# Interface substitutions in a minibinder against an EthD domain-containing protein

The starting design was a helical minibinder of 81 residues, modelled against a bacterial EthD domain-containing protein. All structures and binding effects described here were computed rather than measured, and may be mistaken.

Target sequence: MARLLVMYRTPEDGTAFDRHYADTHIGLAAKMPGLRSYEISEGAVATPGGPADYRLVAILRFDDMAALKAALSSPEGQAAVEDVGRFATGGVDIYMFDDRPAQA

Starting design: SSPAERREGREEAASARKLAEMFSRQLRRVPEGGGLTEEDAEAALRAIMEEAVRRHPKLRSLFEMVFEMYLEDVVAAIRAQ

This is the structural model for those sequences.
């Protein structure tokens, strides 16, 4: 399995962020080829010591790293990546990694 | 969205598109150059990315993703020579 982890930092306007994400971005990202699951955080993102400086965390799953990279390079992936610049006013942290069950 | 947020979003999208256009230009030059190393091509593309980051530092991760996608294409083109 491979995962794309997208962590959106606190934006200038949280209501505008939520509206654009729900109304536009989810639809663009959901079109990516090979996407197996797409989950987002609900409510506040927390640390043990209090709120984190993130508005929303998205986790996208693909069969492997090749599938993840192909999705990002597709026309659908390019549209989703381009859209991030339209609403991620506080910035964004993006990570990609292979994963396995911890018990092997 | 507010008018300011829509304008800011359009400016950010325009910056990402401009970066993609600059990468595309560099990719097309690989066949013309001949002898361009993968190291030289990577350095050139990274310089373009770092300039975009200097202008919009909060979008570093986004620009790094675009950079990696185009670098794969450039390297493939060099190896095909």
């Amino acid at each position: 399995m491979a995962r794309l982890l997208v962590m959106y930092r606190t934006p200038e306007d949280g209501t505008a962020f939520d509206r654009h994400y729900a109304d536009t971005h989810i639809g663009l990202a959901a079109k990516m080829p090979g996407l197996r699951s797409y989950e987002i955080s609900e409510g506040a993102v927390a640390t043990p010591g209090g709120p984190a400086d993130y508005r929303l965390v998205a986790i996208l799953r693909f069969d492997d790293m090749a599938a993840l990279k192909a999705a990002l390079s597709s026309p659908e992936g390019q549209a989703a990546v381009e859209d991030v610049g339209r609403f991620a006013t506080g910035g964004v942290d993006i990570y990609m990694f292979d994963d396995r069950p911890a018990q092997a | 969205s507010s008018p300011a947020e829509r304008r800011e979003g359009r400016e950010e999208a325009a910056s990402a598109r401009k970066l993609a256009e600059m990468f595309s230009r560099q990719l097309r030059r690989v066949p013309e150059g001949g002898g361009l190393t993968e190291e030289d091509a990577e350095a050139a593309l990274r310089a373009i990315m770092e300039e975009a980051v200097r202008r919009h530092p909060k979008l570093r991760s986004l620009f790094e993703m675009v950079f990696e996608m185009y670098l794969e294409d450039v390297v493939a083109a060099i190896r095909a020579q």

Binder helix 3 supplied most of the interface. Its L62, M65 and M69 covered a largely nonpolar surface formed by target L72, Q78, V81, V84 and I94. At one end, binder K58 and S61 met a target loop and strand; at the other, binder E72 paired with target K69. Helix 1 lay alongside, with R17 reaching target E82.

## The target loop and strand

Combining R17K with S61W weakened the modelled interaction relative to the starting design, which remained the current lead. Binder R17 had formed a salt bridge with target E82, while S61 had hydrogen-bonded to the backbone of target V92 and rested against D93 and I94. The variant could not be placed reliably. Tryptophan may be too bulky beside the strand, but its effect was not separated from that of R17K.

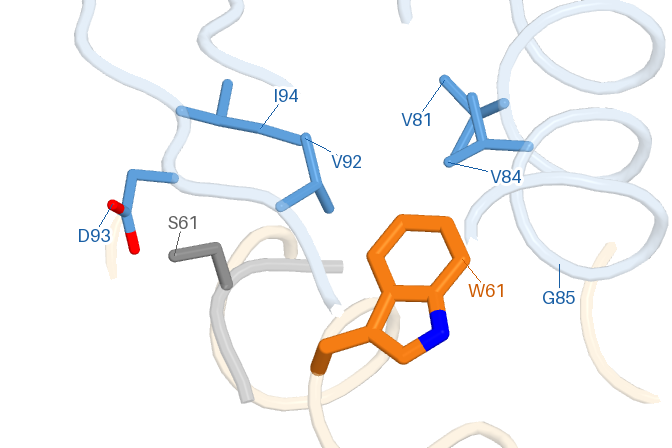
Binder S61W near target V92, D93 and I94, with the old side chain in gray, the new one in orange and target residues in blue. Here and below, any dashes link polar atoms that lie close in one sampled model; the text counts only contacts that most of the models share.

With K58Y, predicted affinity fell. The binder lysine had lain against G90 in the target loop, and no dependable pose emerged for the tyrosine design. A rigid ring may follow this loop less easily than a flexible chain does.

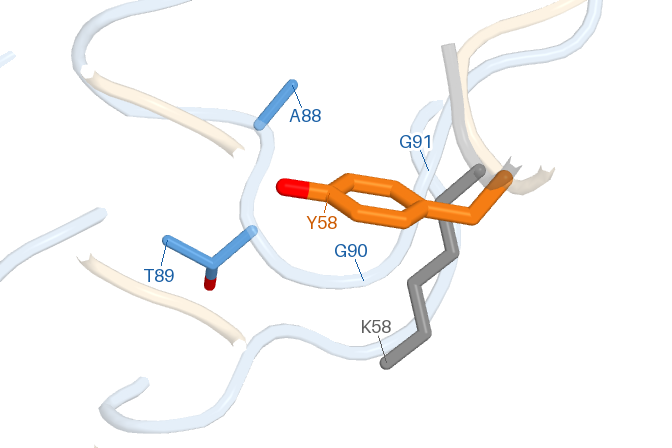
Binder K58Y beside target A88, T89, G90 and G91.

## The polar rim

The pair E12K and E72T left predicted affinity about the same. Binder E12 had only grazed target G85, whereas binder E72 had formed the salt bridge with target K69. Threonine cannot preserve that charge pair, which suggests that the bridge contributed little, although the new pose was uncertain and the substitutions could have offset each other. Like every design that merely matched the current lead, this one was not carried forward.

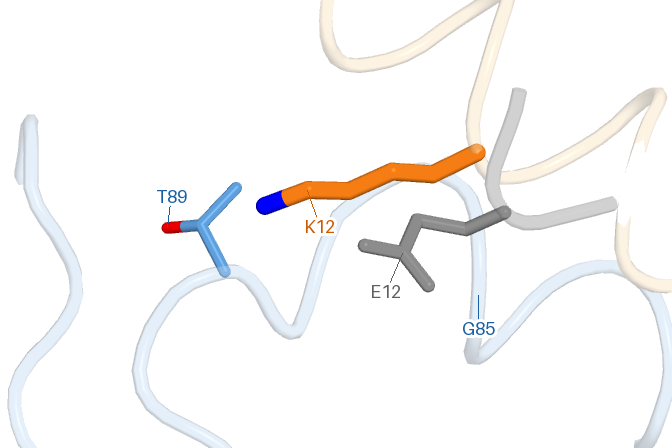
Binder E12K near target G85 and T89, with the variant laid onto the earlier design's pose.

E5R was predicted to be harmless. Binder E5 had been in marginal contact with target D13, so a positive charge might have offered some attraction. No benefit appeared, and the pose was too uncertain to show whether the arginine reached the aspartate.

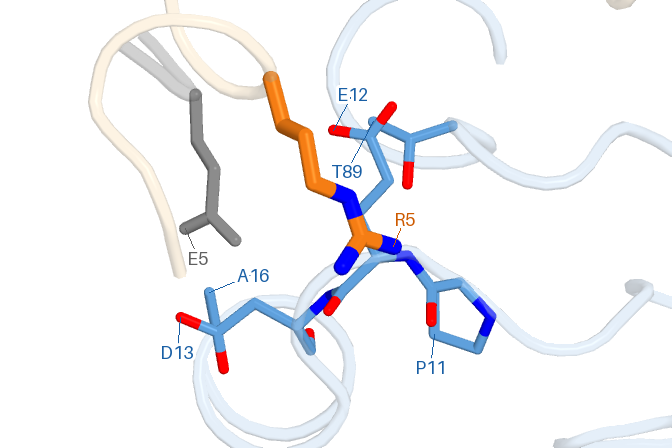
Binder E5R near target E12, D13 and A16, with the variant superimposed on the earlier design's pose.

The modelled interaction was essentially unchanged by E8T. Threonine removed a negative binder charge that had sat close to target E12, but the design had no well-defined placement. Water screens exposed charges, so there may have been little repulsion to relieve.

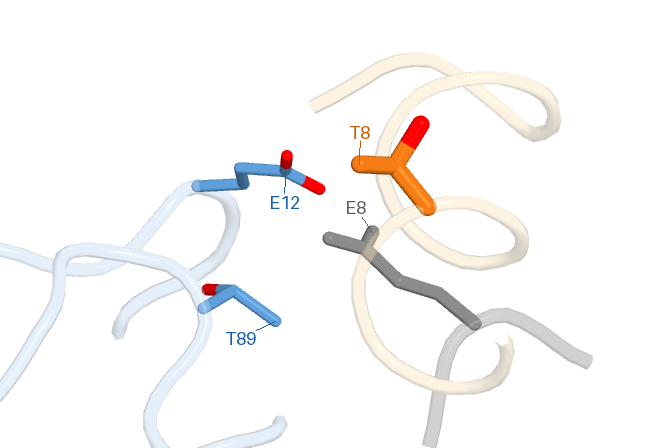
Binder E8T with target E12 and T89.

Predicted affinity held steady with E72D. Aspartate kept the charge with which binder E72 had engaged target K69, on a side chain one carbon shorter. Whether the salt bridge survived could not be read from the unreliable pose.

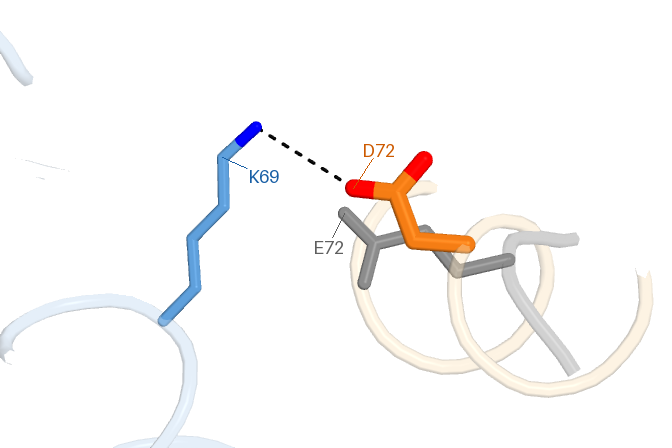
Binder E72D and target K69.

E12I made no appreciable difference to the modelled interaction. Where the binder glutamate had brushed target G85, isoleucine settled against it. Glycine offers only backbone, so the closer contact probably buried little nonpolar surface.

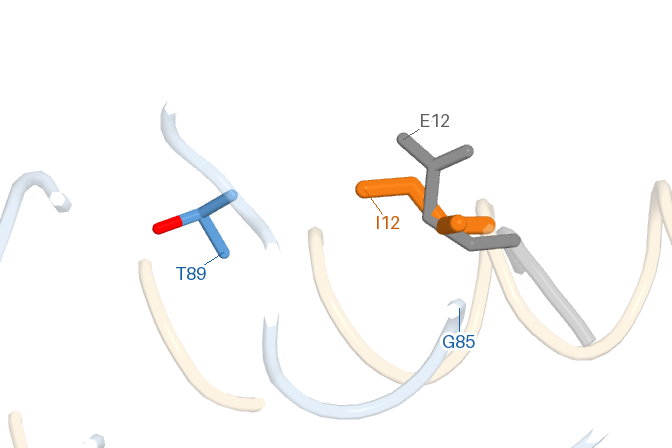
Binder E12I beside target G85 and T89.

A13R was predicted to be neutral. The binder alanine had sat at the fringe of target E82, G85 and R86, and arginine lay against R86. Elsewhere, binder R17 lost its salt bridge with target E82, and binder M69 lost contact with target L72. These losses may have cancelled any benefit from the new contact, which also brought like charges together.

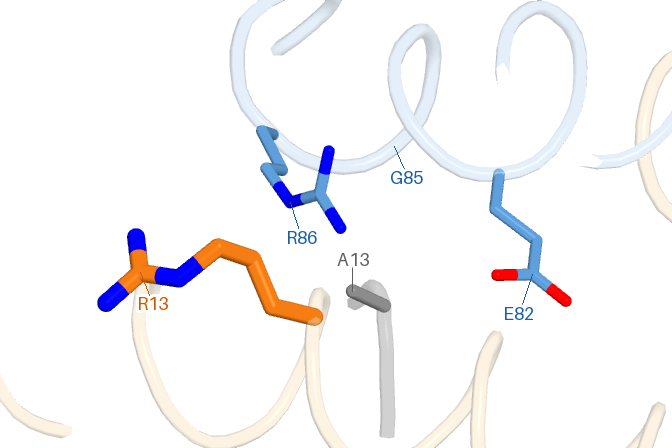
Binder A13R with target E82, G85 and R86.

## The strand and neighbouring target helix

Together, K58Y and S61I lowered predicted affinity. They replaced the binder lysine against target G90 and the serine bonded to the backbone of target V92, and no trustworthy pose resulted. Isoleucine has no hydroxyl for such a bond, but K58Y was unfavorable alone, so the decline cannot be assigned to S61I.

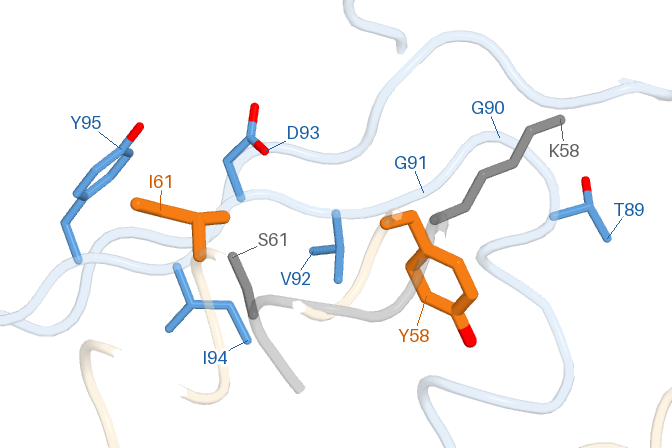
Binder K58Y and S61I near target G90, V92, D93 and I94, with the variant laid onto the earlier design's pose.

A design carrying A13L and R17H matched the current lead in predicted affinity. Binder L13 remained peripheral, and H17 met target Q78 in place of the arginine's salt bridge with E82. The binder shifted, bringing its R10 against target R86 and taking its E8 away from target E12. The contacts were thus rearranged without a net gain.

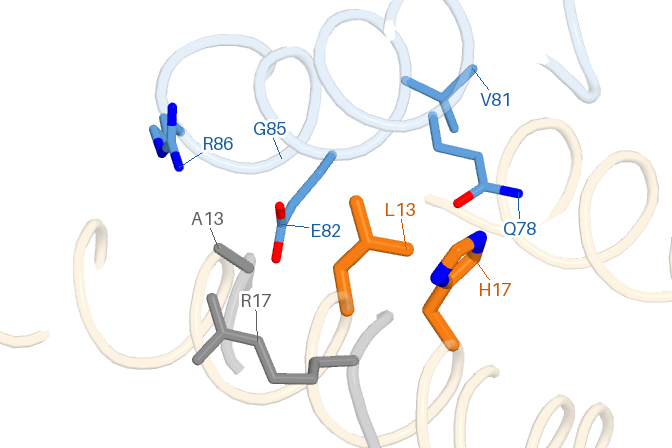
Binder R17H and A13L with target Q78, V81, E82, G85 and R86.

## The helical face around target L72 and V81

M69V made the modelled interaction much stronger, and this design became the current lead. The binder methionine had touched target L72 and Q78, whereas valine nestled against target K69, L72 and S73. Along helix 3, binder L62 gained target I94, M65 exchanged target V81 for M96, and Y70 hydrogen-bonded to the backbone of target L72. The compact side chain probably let the whole helix seat more closely.

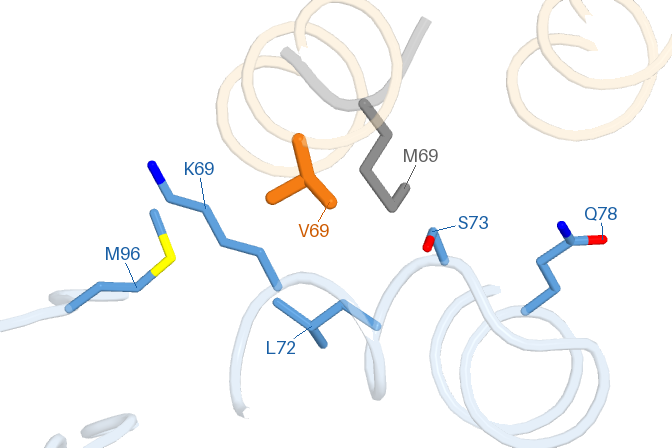
Binder M69V among target K69, L72, S73, Q78 and M96.

Predicted affinity rose with A16V, which was added to the current lead. The binder alanine had scarcely reached target V81 and E82, and valine made firm contact with both. Filling this space with nonpolar atoms apparently outweighed the loss of the hydrogen bond between binder Y70 and the backbone of target L72.

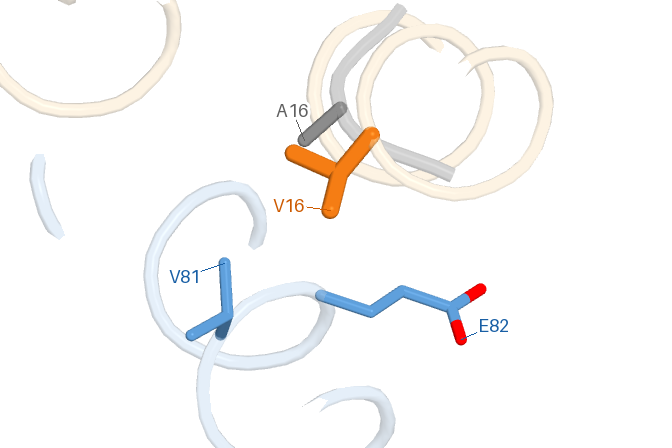
Binder A16V beside target V81 and E82.

R17Y was predicted to be harmful and was not kept. Binder R17 had rested on target E82 and formed a salt bridge with it, despite the like charge of target R86 nearby. Tyrosine instead contacted target Q78 and V81 and bonded to the backbone of L72. The binder's S1 and R6 gained contacts with target E12, while its own E12 left target G85. Earlier designs had lost the salt bridge without a net penalty, so the cost may have come partly from repositioning helix 1 around the large ring.

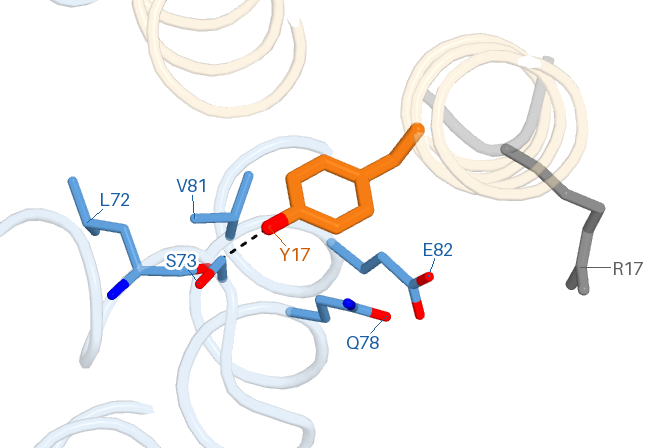
Binder R17Y with target L72, Q78, V81 and E82, with the old binder laid onto the new pose.

With S61V and V69Q together, the modelled interaction became far weaker, and neither was retained. Binder S61 had adjoined target D93 and I94, and V69 had adjoined target K69 and L72. No reliable arrangement was obtained for the variant. A longer, polar glutamine could have undone the close fit at position 69, and a branched valine could have crowded the strand, but their shares are unknown.

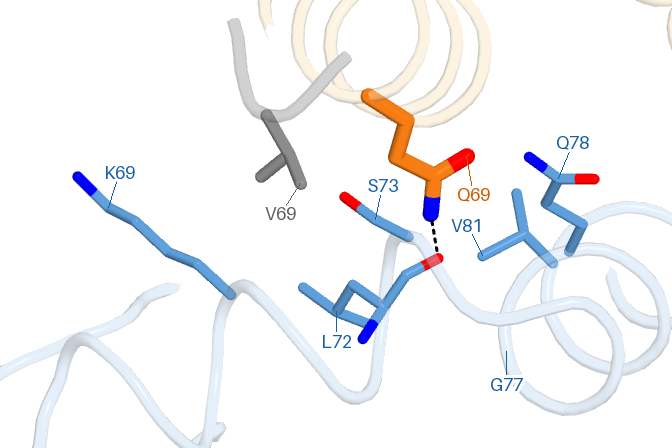
Binder V69Q near target K69, L72, S73 and Q78.

V66L left predicted affinity level and was not carried forward. Both binder side chains contacted target V81, suggesting that the site had room for either. Nearby, binder Y70 gained a hydrogen bond to target Q78 and lost contact with target S73.

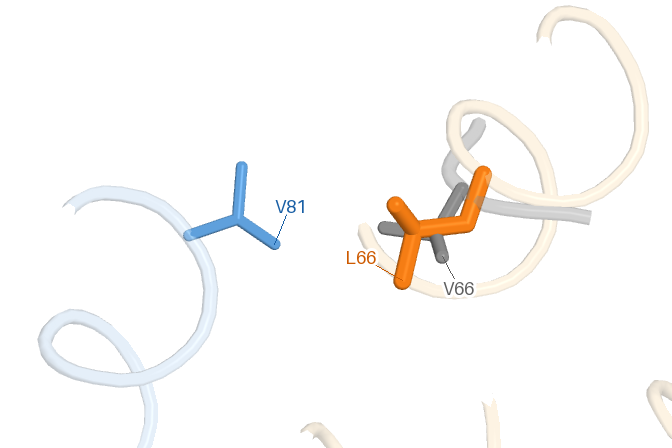
Binder V66L and target V81.

## The edges near target S73 and R86

F23K raised predicted affinity greatly and joined M69V and A16V in the current lead. The binder phenylalanine had simply leaned on target S73. Lysine hydrogen-bonded to the backbone and side chain of that serine and to target Q78. This polar patch appears better served by a flexible hydrogen-bond donor than by an aromatic ring. Binder E5 also ceased to lie near the like-charged target D13.

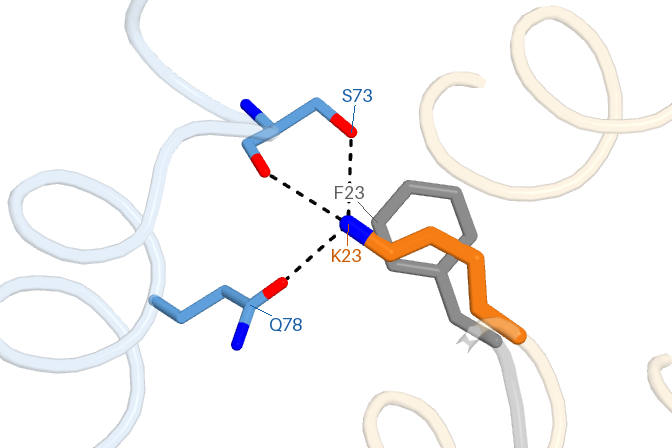
Binder F23K with target S73 and Q78.

The combination of G9E and Y70S weakened the modelled interaction, leaving the current lead in place. Binder G9 had hardly met target G85 and R86, and glutamate now lay against R86. Binder Y70 had covered target Q78, but serine held no lasting contact, and binder K23 lost its bond to the side chain of target S73. Thinning this patch is a plausible cause, although neither substitution was examined alone.

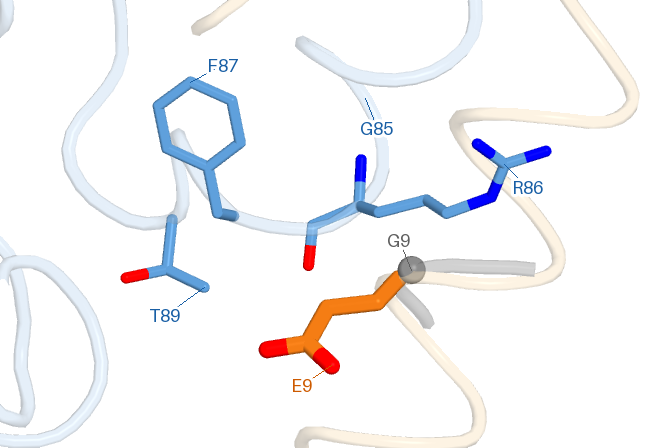
Binder G9E near target G85, R86, F87 and T89.

G9D with D73E was predicted to be helpful, and both were kept. Binder D9 made no persistent target contact, and binder E73 hydrogen-bonded to target S73 just as the aspartate had. Elsewhere, binder A13 moved from target R86 to G85, binder L59 reached target G91, and binder E5 drew away from target E12. The direct contacts do not explain the gain, and neither substitution can be credited separately.

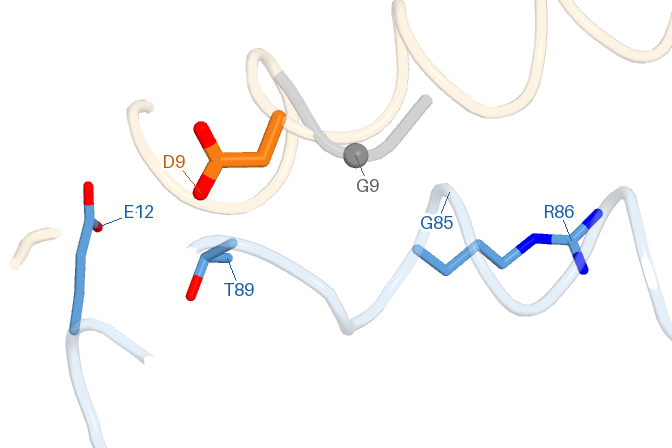
Binder G9D with target E12, G85, R86 and T89.

## The interface as a whole

The best design carried G9D, A16V, F23K, M69V and D73E. Its predicted affinity was far above that of the starting design, and its interface was modelled with confidence.

Final design: SSPAERREDREEAASVRKLAEMKSRQLRRVPEGGGLTEEDAEAALRAIMEEAVRRHPKLRSLFEMVFEVYLEEVVAAIRAQ

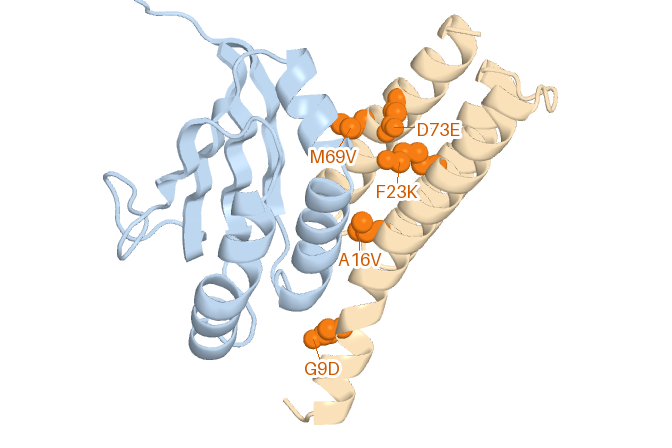
The whole final complex, with the target in pale blue, the binder in pale orange and side chains that differ from the start as orange spheres.

The predictions favor a nonpolar face on binder helix 3, with L62, M65, V66 and V69 covering target L72, V81, V84, I94 and M96. Compact valine is much preferred to methionine at position 69, while position 66 accepts valine or leucine. On helix 1, they favor valine at position 16 against target V81 and E82, and a lysine donor at position 23 for target S73 and Q78. Binder Y70 and E73 border that polar patch, and binder K58 and a small, polar S61 fit along the target loop and strand.

The predictions argue against tyrosine at binder positions 17 and 58 and phenylalanine at 23. With less certainty, because the substitutions came in pairs, they also disfavor larger nonpolar residues at 61, glutamine at 69 and loss of the ring at 70. The changes tried at binder rim positions 5, 8, 12, 13 and 72 made little difference on the starting design. Overall, the models favor a close nonpolar fit in the centre and hydrogen bonds at its edge over adjustments to peripheral charge.